Designing an antibody Fv against a NUDIX hydrolase

A tryptophan sits on a strand of our target, the NUDIX hydrolase of Bifidobacterium catulorum, near a loop bearing an arginine. What should an antibody set against them? Every structure and outcome here is computed, and none is measured.

Target sequence: MAKKQTQPTKFASLDTRDLPVVREYSAGGLIFDKDGRVAIIARHSRSGHLEWCLPKGHIEKGETPEQTAVREVHEETGILGEVITSIATIDYWFTGTAQRVHKLVHHYALRMIGGELTVEGDPDHEAEDAIWVDFDDLNDVLSYPNERRIAWLYARKHRK

Starting antibody: VH: QVQLQQSGPELVRPGVSVKISCKGSGHNFTKSYIHWVRQSHVKSLEWIGVILTEDGETNYNQRFKGKATMTVDKSSSTAYLELARLTSEDSAIYYCSRQDIGKRPPTYYWGQGTTLTVSS VL: DIMLTQSPLSLPVSLGDQASISCRSSQGSPHPKLNRFLEWYLQKPGQSPKLLIYKVSNRYSGVPDRFSGSGSGTDFILKISRVEAEDLGVYYCFQRFQETLTFGGGTKLEIK

H: and L: mark the antibody's heavy and light chains, and unprefixed residues belong to the target. Numbering runs sequentially along each chain. The starting design is our first best design so far.

Round 1. Problem: Does binding survive L:His31Asn + L:Arg96Gln + L:Glu99Lys intact? Solution: No, it is predicted to weaken. Originally, L:His31 in CDR-L1 hydrogen-bonds to Asp137 and touches Val141, while L:Arg96 and L:Glu99 in CDR-L3 rest on Leu50 and His49. The variant has no reliable pose, so contacts cannot explain the loss.

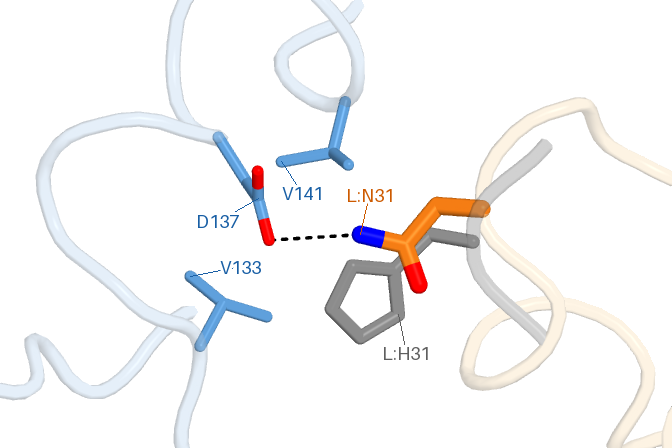
L:His31Asn beside Asp137 and Val141, with the old side chain gray, the new one orange and target residues blue. Each close-up shows one of several predicted models, with close polar atoms joined by dashes; the description keeps to bonds found in a majority of the models.

Round 2. Problem: Tell me whether H:Leu52Phe + H:Gly102Asp + L:Phe37Trp gains or loses affinity. Solution: It loses predicted affinity. The heavy-chain positions only graze the target, but L:Phe37 nestles against Ala42, Leu50, Trp52 and Asp129. Tryptophan may be too bulky there, although the new pose is too uncertain to tell.

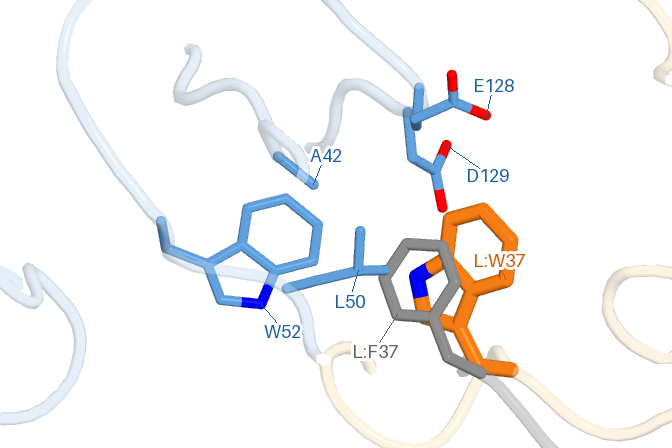
L:Phe37Trp with Ala42, Leu50, Trp52 and Asp129.

Round 3. Problem: Explain briefly how H:Leu52Glu + H:Glu57Asp + L:Lys55Tyr changes binding. Solution: It erodes modelled binding. H:Glu57 in CDR-H2 forms a salt bridge with Arg46, and L:Lys55 in CDR-L2 bonds to the Glu128 backbone. Aspartate has less reach and tyrosine no charge, but no dependable pose shows whether either matters.

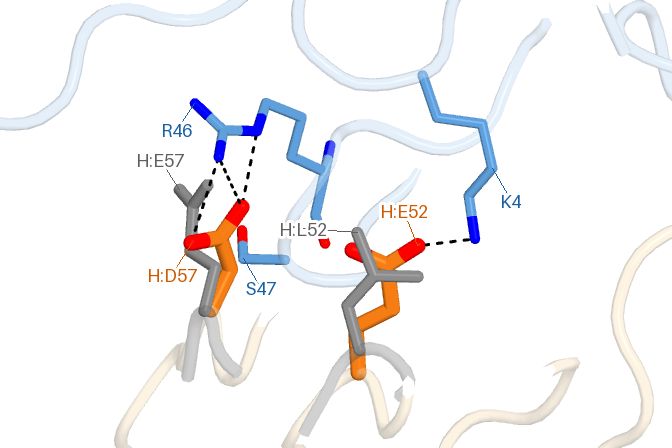
H:Glu57Asp + H:Leu52Glu near Arg46 and Ser47.

Round 4. Problem: Does H:Asp55Gln + H:Asn59Ser + L:Arg36His lose affinity? Solution: Yes, predicted affinity falls sharply. H:Asp55 pairs with Arg46, H:Asn59 bonds to the Ser47 backbone, and L:Arg36 pairs with Asp129 while lying on Trp52 and Ile131. Removing the charges behind both salt bridges is a plausible cause, though the variant's placement is unclear.

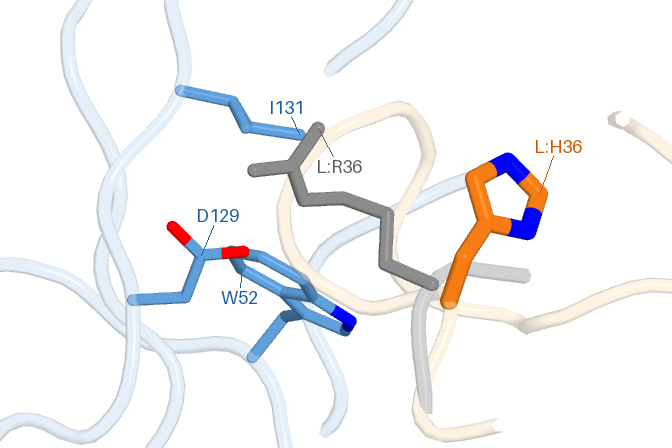
L:Arg36His, laid onto the earlier pose, with Trp52, Asp129 and Ile131.

Round 5. Problem: Is this binder improved by H:Tyr33Phe + L:Arg36Leu + L:Phe37Tyr? Solution: It appears not; computed binding is far worse. Phenylalanine lacks the hydroxyl that links H:Tyr33, in CDR-H1, to the Ser45 backbone. Leucine cannot pair with Asp129, and tyrosine brings a polar group toward Leu50 and Trp52. No trustworthy pose emerges, but notice that both large losses involve L:Arg36.

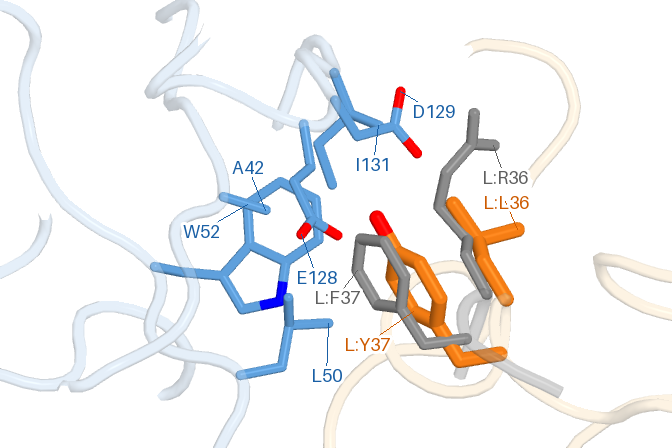
L:Phe37Tyr + L:Arg36Leu with Leu50, Trp52, Asp129 and Ile131.

Round 6. Problem: Does binding survive H:Glu57Gln + L:Gln98Gly intact? Solution: No, it weakens in the prediction. Glutamine lacks the charge that H:Glu57 offers Arg46, and glycine removes a side chain that brushes His49. The pose is unresolved, and we keep the starting design.

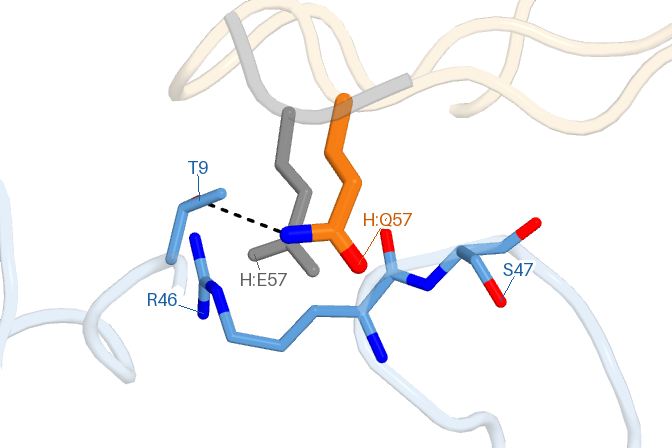
H:Glu57Gln near Arg46 and Ser47.

Round 7. Problem: Tell me whether H:Tyr33Phe + L:His31Asn + L:Arg96Gln gains or loses affinity. Solution: It gains predicted affinity and becomes the best design so far. H:Phe33 gives up the Ser45 bond but stays on His44 and Gly48. L:Asn31 keeps only Val141. L:Gln96 adds contact with His49 and a hydrogen bond to the Leu50 backbone, while H:Arg104 in CDR-H3 picks up Val119 and Asp122. Each mutation has already appeared in a losing set, so context evidently matters.

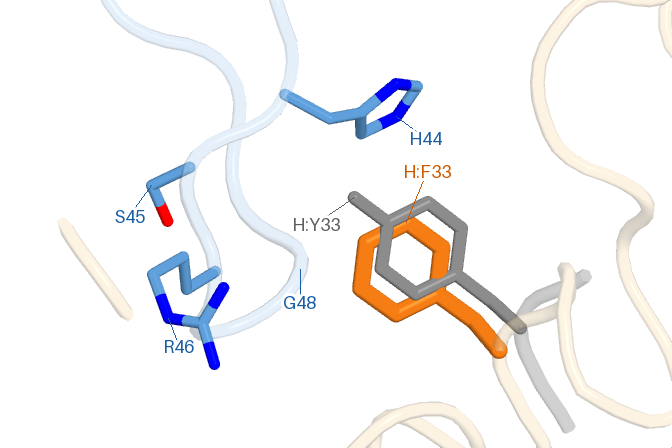
H:Tyr33Phe with His44, Ser45 and Gly48.

Round 8. Problem: Explain briefly how H:Asp55Arg + H:Thr58Ile + H:Arg104Tyr changes binding. Solution: It severely erodes predicted binding. H:Thr58 has no steady partner, but H:Asp55 pairs with Arg46, and H:Arg104 engages Val119, Asp122, His125 and Ala127. Setting arginine against arginine and dismantling that network could both hurt; no credible pose separates the effects.

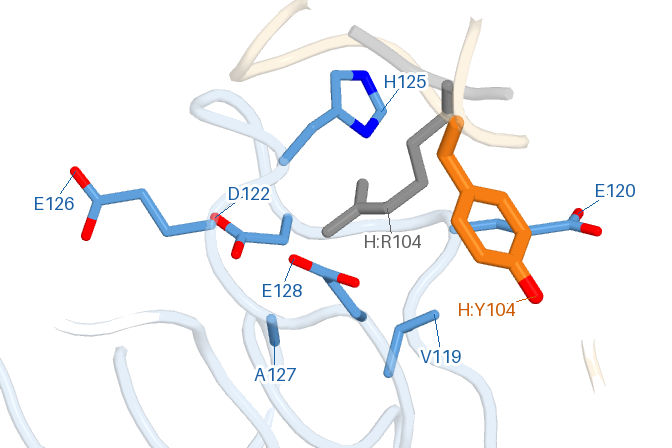
H:Arg104Tyr with Val119, Asp122, His125 and Ala127.

Round 9. Problem: Does L:Phe97Leu + L:Gln98Gly + L:Leu101Tyr lose affinity? Solution: No, it gains modelled affinity, and we carry all three forward. Position 97 still makes no steady contact. L:Gly98 now bonds backbone to backbone with Leu50, and L:Tyr101 reaches the Gly48 backbone, which leucine did not. L:Gln96 adds bonds to His44 and Gly48. This closer fit of CDR-L3 seems to outweigh lost heavy-chain links to His44, Ser47 and Asp122.

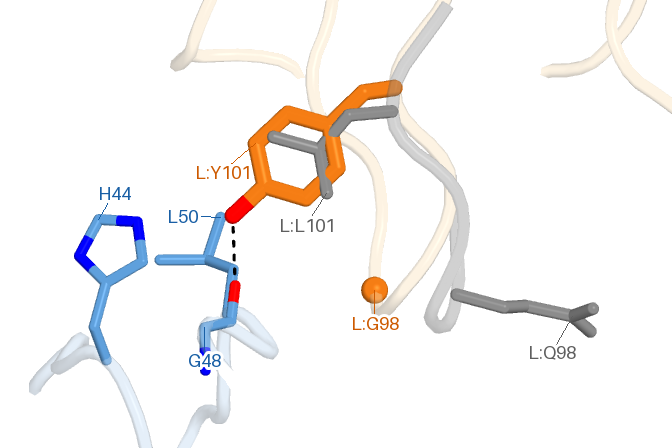
L:Gln98Gly + L:Leu101Tyr with His44, Gly48 and Leu50.

Round 10. Problem: Is this binder improved by H:Leu52Asn + H:Glu57Gln? Solution: It appears so; predicted binding strengthens, and both mutations stay. H:Leu52 merely leans on Arg46, whereas asparagine's amide bonds to its backbone. H:Gln57 touches Arg46 and adds Ser47, although L:Gln96 loses its Gly48 bond. Unlike in round 6, H:Glu57 has no salt bridge left to surrender, which may make its charge dispensable.

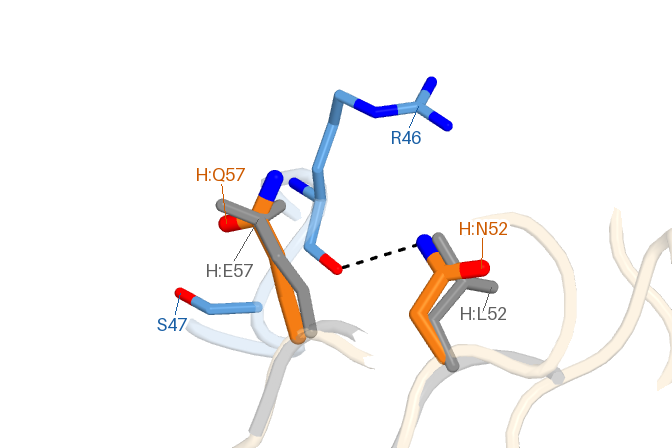
H:Glu57Gln + H:Leu52Asn with Arg46 and Ser47.

Round 11. Problem: Does binding survive H:Phe33Tyr + L:Asn31His + L:Gly98Lys intact? Solution: No, it is expected to weaken. Tyrosine recovers the Ser45 bond, histidine touches Asp137 again, and lysine keeps the backbone bond to Leu50. However, L:Lys55 loses its packing on Asp129, and L:Lys33 approaches the like-charged Arg37. Repulsion may contribute, but the contacts explain this only partly.

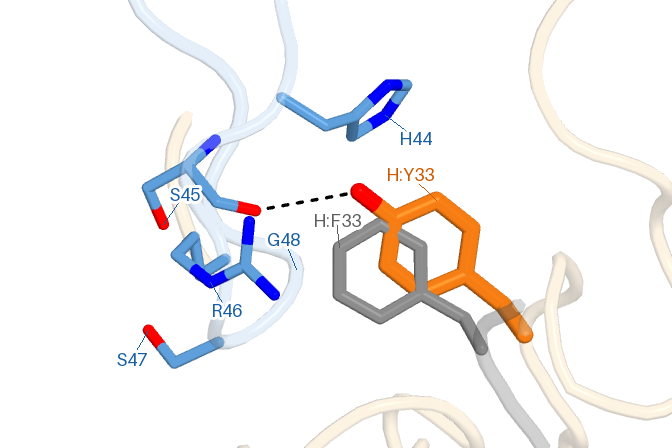
H:Phe33Tyr with His44, Ser45 and Gly48.

Round 12. Problem: Tell me whether H:Asn59Ser + L:Phe37Tyr gains or loses affinity. Solution: It loses computed affinity. Serine turns a touch on His49 into a hydrogen bond. Tyrosine bonds to Glu128 but leaves Trp52 and Asp129, and the L:Lys55 salt bridge to Asp129 disappears. The new hydrogen bonds may not repay the lost packing and charge pairing.

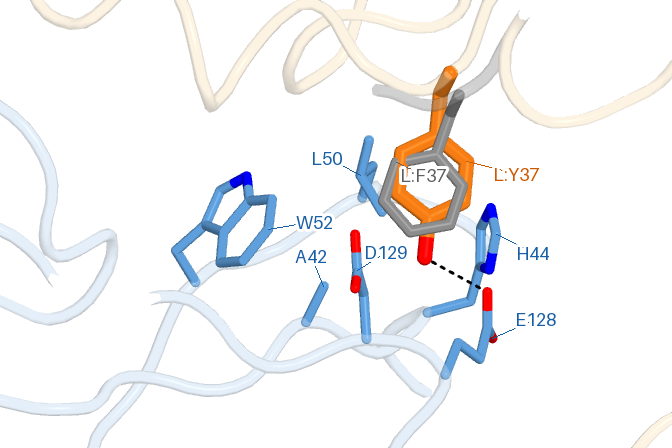
L:Phe37Tyr with Leu50, Trp52, Glu128 and Asp129.

Round 13. Problem: Explain briefly how L:Leu34Lys + L:Arg36Lys changes binding. Solution: It erodes predicted binding. L:Lys34 keeps Val141 and bonds to the Asp140 backbone, and L:Lys36 preserves the Asp129 salt bridge but leaves Ile131. Both abandon Trp52, which their predecessors cover. Charge alone seems insufficient on this greasy patch.

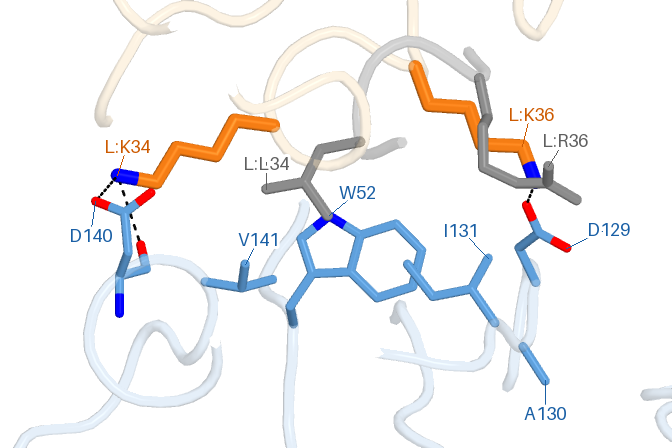
L:Arg36Lys + L:Leu34Lys with Trp52, Asp129, Ile131, Asp140 and Val141.

Round 14. Problem: Does H:Phe33Arg + H:Glu54Ser + L:Leu34Arg lose affinity? Solution: Yes, a great deal of predicted affinity is lost. H:Arg33 keeps His44 but leaves Gly48, and serine forfeits the salt bridge from H:Glu54 to Arg46. L:Arg34 retains Trp52 and Val141, though L:Arg36 slips off Trp52. A more positive surface probably suits the Arg46 loop poorly.

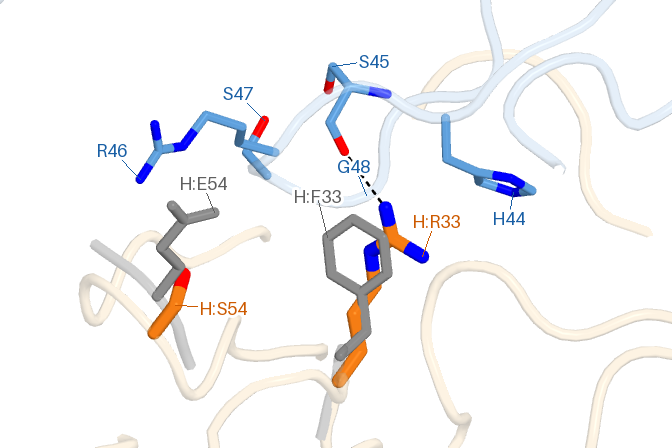
H:Phe33Arg + H:Glu54Ser with His44, Arg46 and Gly48.

Round 15. Problem: Is this binder improved by H:Phe33Pro + H:Thr58Glu + L:Leu34Ile? Solution: It appears not; modelled binding worsens. Isoleucine preserves the Trp52 and Val141 contacts, and H:Glu58 finds no partner. Proline trades His44 for Ser47, while CDR-H2 gains Ser47 bonds but loses the salt bridge from H:Asp55 to Arg46. The aromatic ring may help hold this region in register.

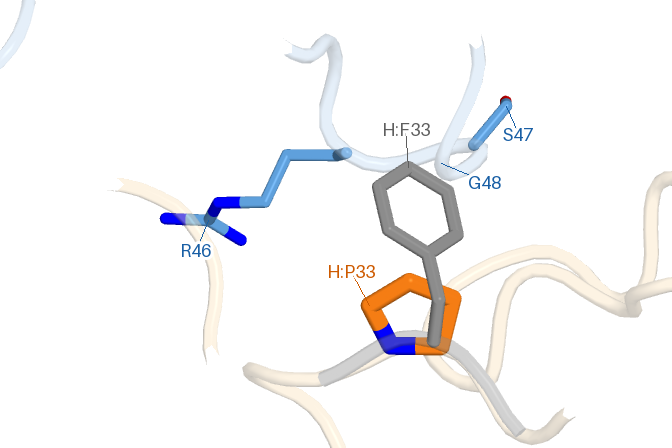
H:Phe33Pro, with the old binder laid onto the new pose, beside Arg46, Ser47 and Gly48.

Round 16. Problem: Does binding survive L:Glu99Lys + L:Thr100Asp intact? Solution: Yes, and it is predicted to improve, so we keep both. Lysine rests on His49 as glutamate does, and position 100 makes no steady contact either way. L:Arg36 shifts its packing from Trp52 to Asp129. These contacts do not explain the gain.

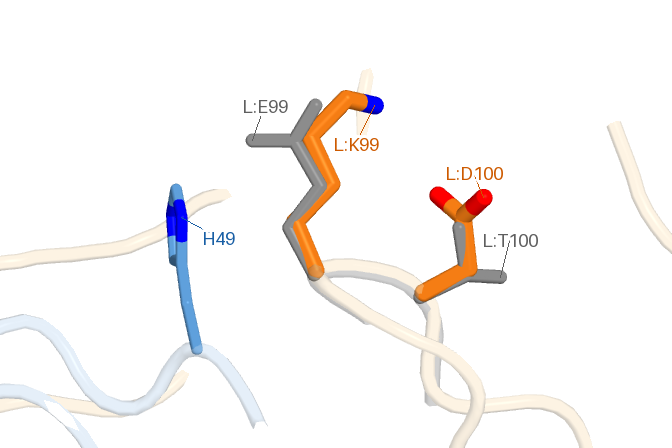
L:Glu99Lys + L:Thr100Asp near His49.

The best design overall combines the mutations of rounds 7, 9, 10 and 16. It has a confidently modelled interface and is predicted to bind far better than the start.

Final antibody: VH: QVQLQQSGPELVRPGVSVKISCKGSGHNFTKSFIHWVRQSHVKSLEWIGVINTEDGQTNYNQRFKGKATMTVDKSSSTAYLELARLTSEDSAIYYCSRQDIGKRPPTYYWGQGTTLTVSS VL: DIMLTQSPLSLPVSLGDQASISCRSSQGSPNPKLNRFLEWYLQKPGQSPKLLIYKVSNRYSGVPDRFSGSGSGTDFILKISRVEAEDLGVYYCFQQLGKDYTFGGGTKLEIK

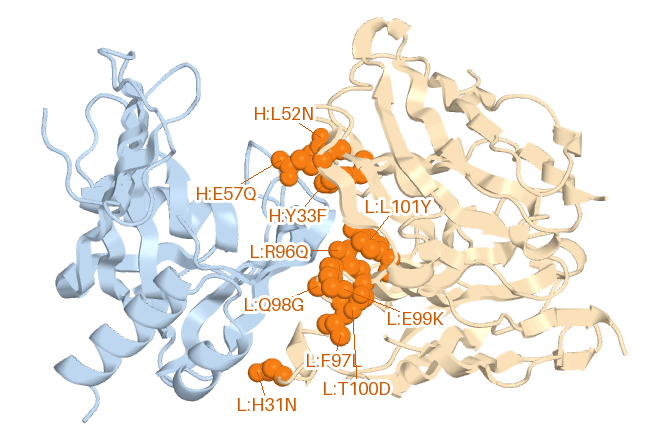
The final complex, with the target pale blue, the binder pale orange and side chains that differ from the start as orange spheres.

So what does this target want? Remember that every mutation comes in a set, so no single one is proven. Around Arg46, the predictions favor acidic H:Glu54 and H:Asp55, with neutral amides at H:Asn52 and H:Gln57. They favor an aromatic ring, H:Phe33, over His44 and Gly48, and H:Arg104 reaching His125 and Ala127.

Around Trp52, they favor nonpolar L:Leu34 and L:Phe37, with positive L:Arg36 and L:Lys55 pairing with Asp129. In CDR-L3, they favor L:Gln96 bonding to His44, with L:Gly98 and L:Tyr101 bonding to the backbone of Leu50 and Gly48.

They disfavor stripping acids from H:Glu54 or H:Asp55, adding positive charge near Arg46, replacing L:Arg36 or H:Arg104, enlarging L:Phe37, and trading nonpolar packing on Trp52 for extra hydrogen bonds.